# A nanobody against a glyoxalase-like protein

The surface in question is a helix and the loop leading into it, on a glyoxalase-like domain-containing protein from Ktedonobacteria. Every structure and binding change described here is a computational prediction, not an experimental observation.

Target sequence: MAQLLQITFDSANPQKLALFWAEVLGYHLQPPPHGFVSWEEWHQKEGHAQNAYDFAAIIDPKGLDSRIFFQRVPEPKAAKNRVHLDVNVSRRISEQPEEVKQNFVASEAERLKELGAREINRYNENGDYWITLADPEGNEFCIQ

Starting nanobody: EVQLVESGGGLVQAGGSLRLSCVASGITSDFSFIAWYRQPPGNERDWVATIVGDKTYYADSVKGRFTVSRDNAKNTLYLQMNSLEPEDTATYYCWDIYYAIWGQGTLVTVSS

A model of the two together, with the target as the first chain:
């Protein structure tokens, strides 16, 4: 039986980084408990001893994948990530021609740059196409 | 908020033509990545055509017979279908990849 995997990002600003990754993956921020309109409201009434902004989570709206956590750390990123996420943004059009898929991936790169990503590189050889980006905190990832 | 509504389906004899429309609301800027799919009775949806900006792409089974065009002023995507064959009988859907939303579909029946 395969084990479940959950990813956690160390982050300077968990809320902001979580919002970015929700846009990359089509996930949503994990909502506060029923009866509250925000995590700030919940924290004020129920979780007063902890800073609600030290953590964030995003969830798959379909419930198929594990949620992703973001936790605040004081240390800045100092080197290239040793774990690299690959996001298949074109899977919903896998049956369409390669040129269409490449155009979609390129369009997604432009959208993510408007949301705070930085483009590092593009790879287009032997039928493989992907774009390497950095998220707003400099974590490298690919879209394909 | 984004809605897609297909229309223009109907019964047509083999060799005939139909023009399908897909009207979008909510997100209206440019129909960035909209595709036509079709679902024959009892089968899975098949890709038909995609428009990306000013470029169009077609499945081999419809090349030369089907044409996609766009009217940005009316926020409408068109599928012109010529030389229809009984194998083209299907419910035709437009689909937006960004919002992962489908229209309700419009039935095209091609009689022999």
């Amino acid at each position: 039986m395969a084990q479940l995997l959950q990813i956690t990002f160390d982050s300077a600003n968990p809320q902001k980084l979580a919002l970015f990754w929700a846009e990359v993956l089509g996930y949503h921020l994990q909502p506060p408990p029923h009866g509250f309109v925000s995590w700030e409201e919940w924290h004020q009434k129920e979780g007063h001893a902890q800073n609600a902004y030290d953590f964030a989570a995003i969830i798959d709206p379909k419930g198929l994948d594990s949620r992703i956590f973001f936790q605040r750390v004081p240390e800045p990123k100092a080197a290239k990530n040793r774990v690299h996420l690959d996001v298949n943004v074109s899977r919903r059009i896998s049956e369409q021609p390669e040129e269409v898929k490449q155009n979609f991936v390129a369009s997604e790169a432009e959208r993510l740059k408007e949301l705070g990503a930085r483009e590092i590189n593009r790879y287009n050889e032997n039928g493989d196409y992907w774009i390497t980006l950095a998220d707003p905190e400099g974590n490298e990832f690919c879209i394909q | 908020e984004v809605q897609l509504v297909e229309s223009g389906g109907g019964l047509v004899q083999a060799g005939g033509s139909l023009r399908l429309s897909c009207v979008a609301s909510g997100i209206t800027s440019d129909f960035s990545f909209i595709a036509w799919y079709r679902q024959p009775p009892g089968n899975e949806r098949d890709w038909v055509a995609t428009i990306v900006g000013d470029k169009t792409y077609y499945a081999d089974s419809v090349k030369g017979r089907f044409t996609v065009s766009r009217d940005n002023a009316k926020n409408t995507l068109y599928l012109q279908m010529n030389s229809l064959e009984p194998e083209d009988t299907a419910t035709y859907y437009c689909w937006d990849i960004y919002y992962a939303i489908w229209g309700q579909g419009t039935l095209v029946t091609v009689s022999s």

Residues are numbered sequentially along each chain, without an antibody numbering scheme. Each variant makes one substitution in the parent, the best binder design so far. The starting design has no reliably modelled position on the target.

## T50D

How does T50D, in the binder's CDR2, affect the thermodynamic favourability of binding?

Prediction: It goes down.

Aspartate puts a negative charge in place of a small, neutral side chain. Neither design docks convincingly, so no contact explains the decline. The parent keeps T50.

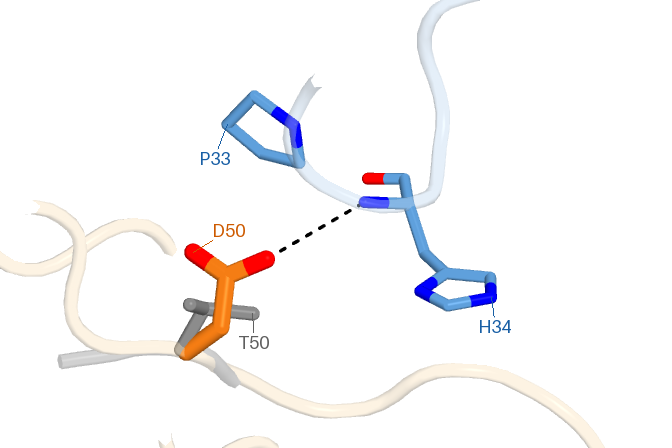
T50D near target P33 and H34, with the old binder laid onto the new pose; in close-ups the old side chain is gray, the new one orange and target residues blue. Here and below, any dashes link polar atoms that lie close in one sampled model; the description keeps to bonds found in a majority of the models.

## I34M

Does the I34M variant, altered in CDR1, hold on to the target more tightly?

Prediction: Seemingly not; its grip stays similar.

Methionine is hydrophobic like isoleucine, but unbranched and more flexible. The binder's placement remains uncertain, and the substitution is set aside.

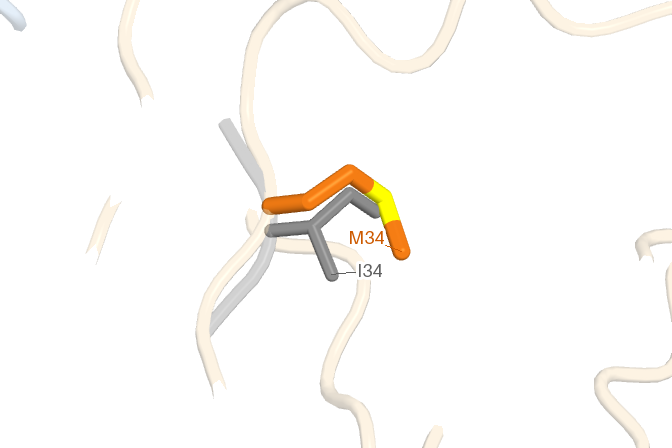
I34M, with no target residue close enough to be drawn.

## I97K

What is the consequence of I97K, in CDR3, for target engagement?

Prediction: Probably weaker engagement.

Lysine brings a positive charge that is costly to bury, though without a dependable pose for either design this is only a possible cause. The binder retains I97.

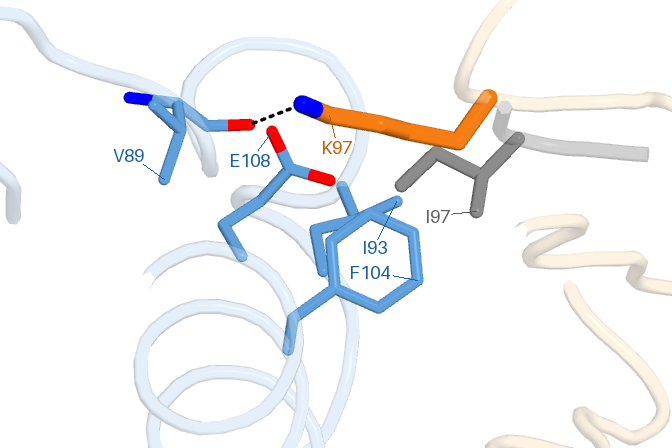
I97K with target V89, I93, F104 and E108.

## Y98L

Which binds more tightly, the parent or the CDR3 variant Y98L?

Prediction: Neither; they look equivalent.

The parent's tyrosine cannot be placed with confidence. The leucine is modelled against target F104, with a backbone hydrogen bond to target R92. These contacts bring no evident advantage, so Y98 stays.

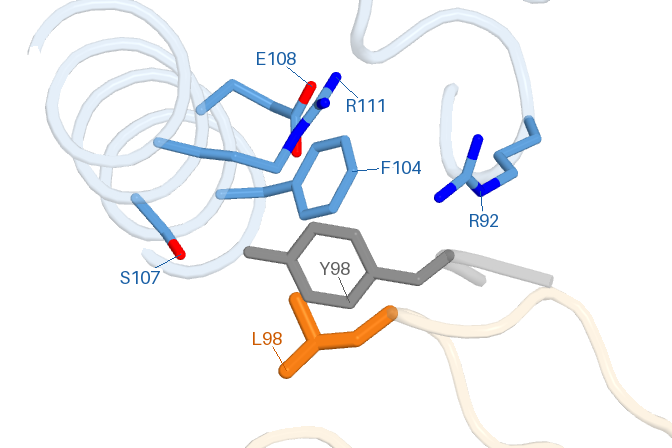
Y98L with target R92, F104, S107, E108 and R111.

## F33W

Does F33W, in CDR1, leave the target bound more firmly?

Prediction: No, about as firmly as before.

The larger tryptophan ring rests on target N103, F104 and S107, along the helix. The poorly placed parent offers no contacts for comparison, and the substitution is not adopted.

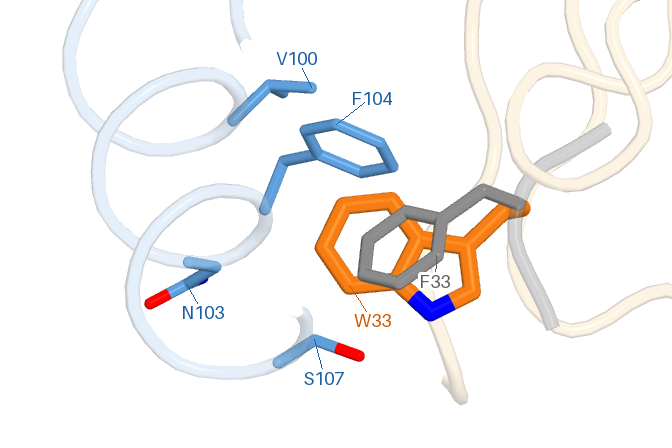
F33W with target V100, N103, F104 and S107.

## I97L

What happens to the favourability of binding with I97L in CDR3?

Prediction: It is essentially unaffected.

Leucine keeps isoleucine's size and hydrophobicity while moving the branch point. Neither design settles into a clear pose, so this says little about fit. The parent is unchanged.

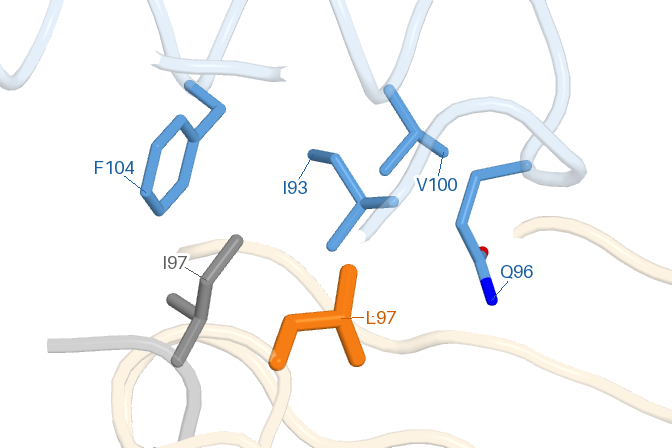
I97L with target I93, Q96, V100 and F104.

## Y57F

Does the CDR2 variant Y57F grip the target more tightly?

Prediction: Seemingly yes, and by a wide margin.

Removing the tyrosine hydroxyl takes the binder from an uncertain placement to a defined one, with F57 lying against target E99, V100 and N103 near the start of the helix. The ring probably covers the valine and the carbon portions of its polar neighbours, where a hydroxyl may be crowded or lack a partner. Y57F becomes the parent.

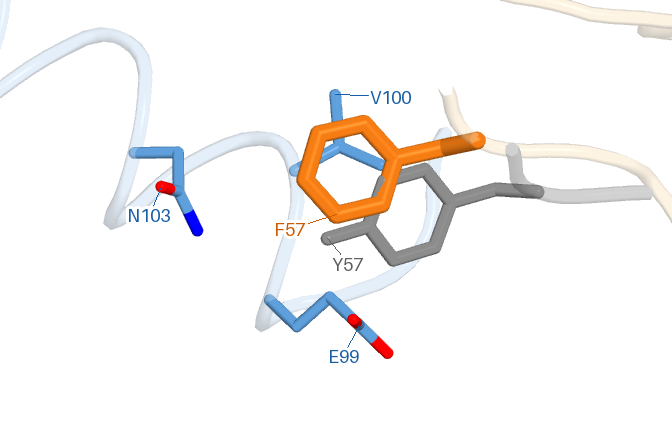
Y57F with target E99, V100 and N103.

## F57E

How does target engagement respond to F57E at the same CDR2 position?

Prediction: Probably much weaker engagement.

The ring's contacts with target E99, V100 and N103 give way to an unresolved pose. Glutamate offers little hydrophobic surface and may also be repelled by target E99. F57 is retained.

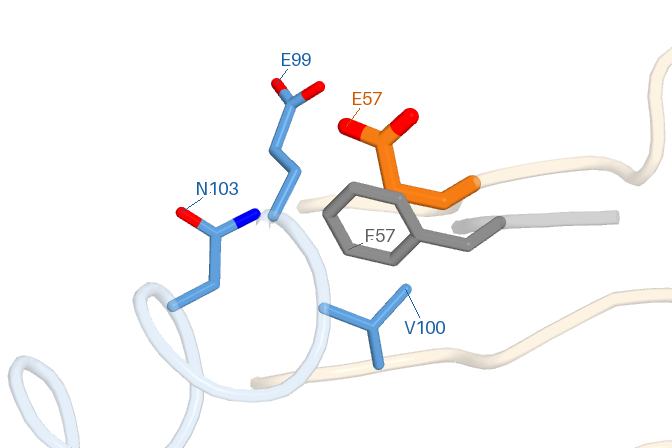
F57E with target E99, V100 and N103.

## F57M

Between the F57M variant and the parent, which is the tighter binder?

Prediction: The parent, by far.

Methionine is uncharged and hydrophobic, yet it too leaves the binder without a credible pose. Taken with tyrosine and glutamate, this suggests that the patch around target V100 suits a flat, rigid ring with no polar tip. The parent keeps F57.

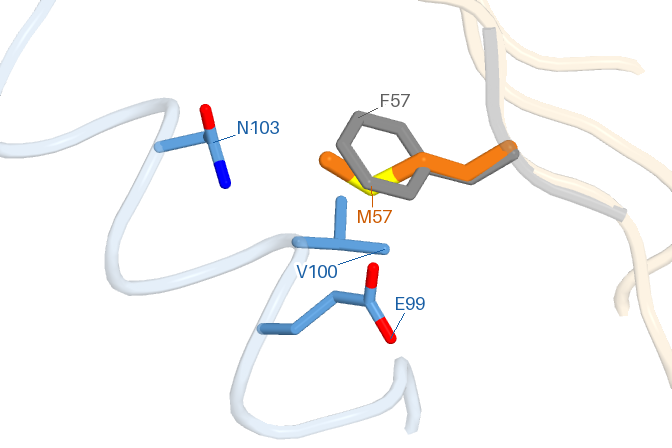
F57M, laid onto the earlier design's pose, with target E99, V100 and N103.

## V52L

Is the target held more firmly after V52L in CDR2?

Prediction: Yes, more firmly.

Valine already touches target N103 and F104. Leucine, one carbon longer, keeps both and reaches target S107 on the next helical turn, probably filling space that valine leaves open. V52L joins Y57F in the parent.

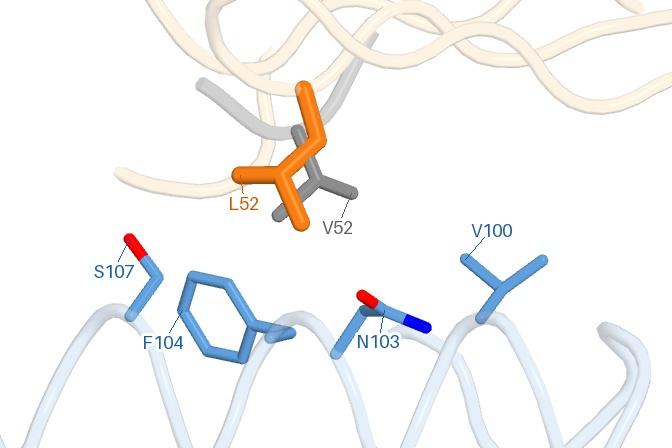
V52L with target V100, N103, F104 and S107.

## I97F

How does I97F, in CDR3, change the favourability of binding?

Prediction: It goes down.

Isoleucine sits against target I93 and F104. Phenylalanine keeps these partners and adds both packing and a backbone hydrogen bond with target R92. Elsewhere, however, binder F33 and T50 lose contact with target V100, and binder W95 with target R92. The bulkier ring may gain its local contacts by shifting the rest of the interface. I97 stays.

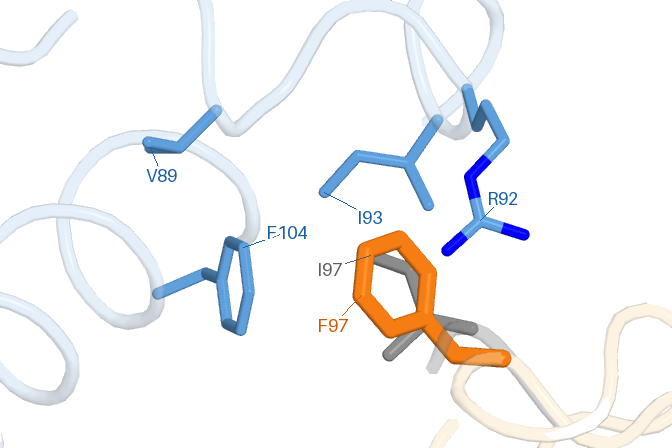
I97F with target V89, R92, I93 and F104.

## T50P

Does the CDR2 variant T50P hold the target more tightly?

Prediction: Seemingly not; its grip loosens greatly.

In the parent, threonine hydrogen-bonds to target Q96 and lies against target V100, a good match for a side chain bearing both a hydroxyl and a methyl. With proline, no trustworthy pose remains. Proline cannot donate a hydrogen bond and may distort the binder's strand. Aspartate also lacks threonine's neutral, dual character, which may bear on its earlier result. T50 is kept.

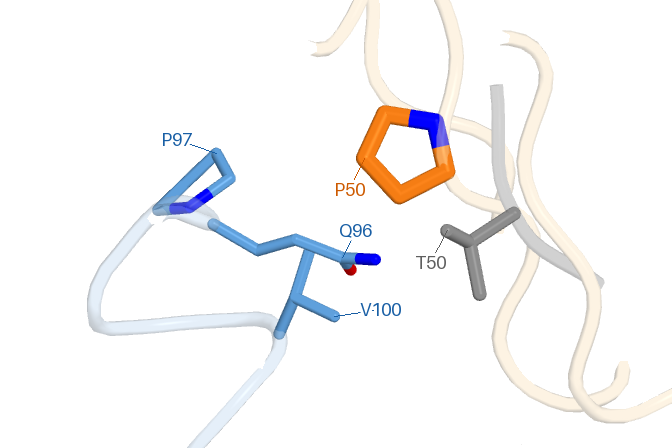
T50P with target Q96, P97 and V100.

## Y98I

What does Y98I, in CDR3, do to target engagement?

Prediction: Probably weaker engagement.

Tyrosine packs against target F104 and E108 and hydrogen-bonds to the latter. Isoleucine keeps F104 but loses E108. Binder residues 97 and 98 gain backbone hydrogen bonds to target R92, and binder L52 gains target V100, while binder F33 trades target I93 and V100 for S107.

Losing the E108 bond and displacing F33 plausibly outweigh the gains. Leucine's neutral result here comes from a parent with no settled pose, which may have had no such bond to lose. The binder keeps Y98.

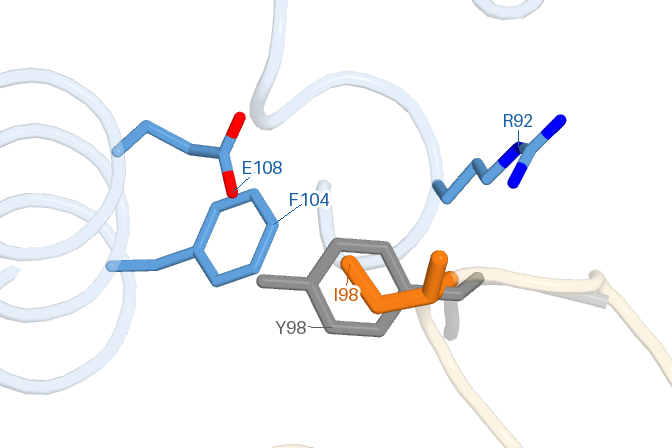
Y98I with target R92, F104 and E108.

## Y99S

Which binds the target more tightly, the CDR3 variant Y99S or the parent?

Prediction: The Y99S variant.

The tyrosine makes no consistent contact with the target, and serine only grazes target R92. The neighbours change more: binder I97 and Y98 both gain backbone hydrogen bonds to that arginine. A smaller side chain may let the loop settle against it, this time without sacrificing other contacts. Y99S is carried forward with Y57F and V52L.

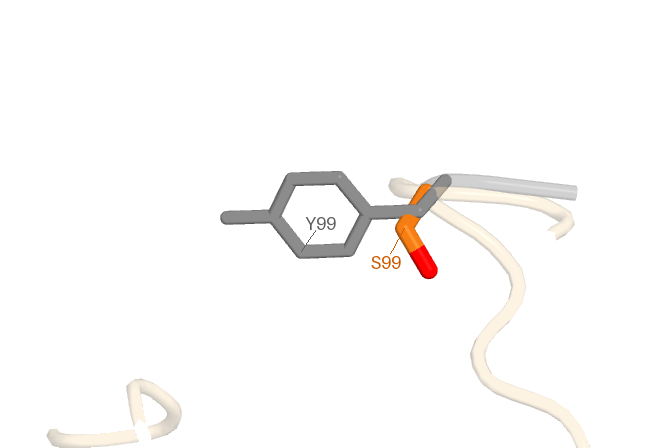
Y99S, with no target residue near enough to be shown.

## I97T

Does I97T, in CDR3, make the binder's hold any firmer?

Prediction: No, it is far less firm.

Threonine preserves the backbone hydrogen bond to target R92 but loses isoleucine's packing against target I93 and F104. Binder L52 also slips off target S107. A smaller, polar side chain probably leaves this hydrophobic spot underfilled. A medium aliphatic residue fits all the results here: leucine is neutral, while lysine, phenylalanine and threonine each do worse. I97 remains.

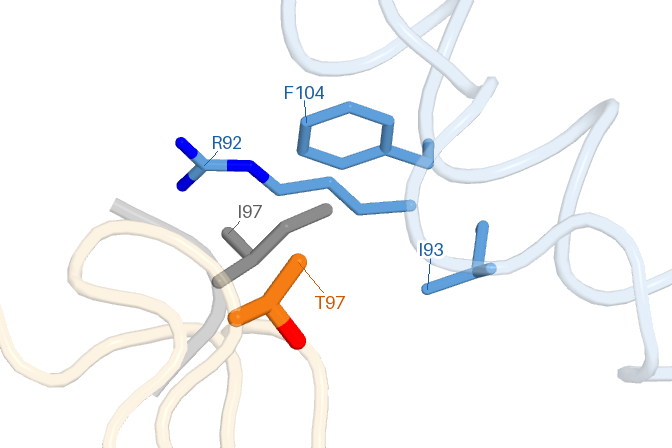
I97T with target R92, I93 and F104.

## F33W

With Y57F, V52L and Y99S in the parent, how does F33W in CDR1 affect the favourability of binding?

Prediction: It goes down sharply.

Phenylalanine nestles among target I93, Q96, V100 and F104, spanning loop and helix. Tryptophan keeps F104 and picks up N103 but loses the others, which suggests that it is too large for the same seat. Its earlier neutrality may simply reflect a starting design with no defined fit to disturb. F33 is retained.

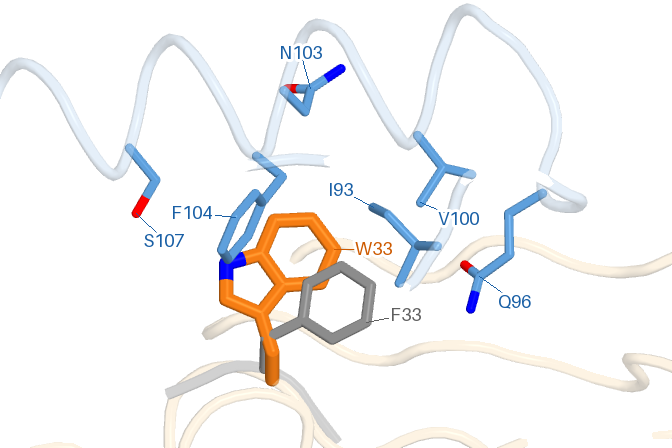
F33W with target I93, Q96, V100, N103, F104 and S107.

## What the target wants from a binder

The best design combines V52L, Y57F and Y99S. It is predicted to bind far better than the start, with a confidently modelled interface.

Final nanobody: EVQLVESGGGLVQAGGSLRLSCVASGITSDFSFIAWYRQPPGNERDWVATILGDKTFYADSVKGRFTVSRDNAKNTLYLQMNSLEPEDTATYYCWDIYSAIWGQGTLVTVSS

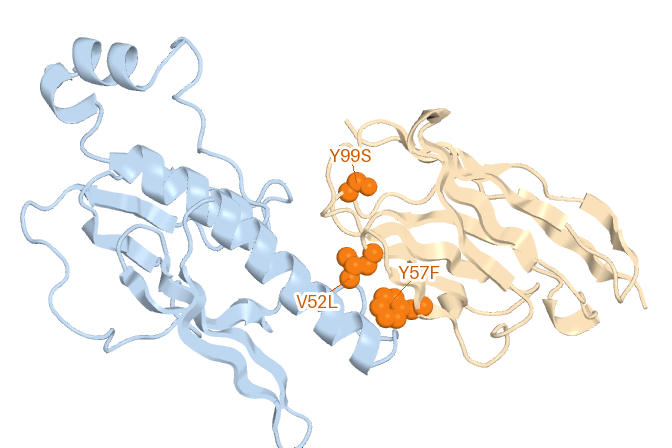
The final complex, with the target pale blue, the binder pale orange and side chains that differ from the start as orange spheres.

The predictions favor close-fitting hydrophobic side chains over target I93, V100 and F104. On the binder, that means phenylalanine at 57 and 33, leucine at 52 to reach along the helix, and isoleucine at 97.

Around this core they favor side chains that both pack and hydrogen-bond: binder T50 with target Q96, and binder Y98 with target E108. A small serine at binder 99 appears to help the CDR3 backbone meet target R92, although bonds to that arginine do not rescue variants that lose packing.

Other modelled contacts go untested by substitution. Binder framework residues Y37 and W47 hydrogen-bond to target Q96, and Y37 also to target E95. Binder K55 bonds to target N103, binder W95 and A100 lie against target R92, and binder F31 covers target E110, R111 and E114.

On the binder, the predictions argue against larger rings at 33 and 97, charged or polar residues at 97, aspartate or proline at 50, isoleucine at 98, and a hydroxyl, charge or flexible chain at 57.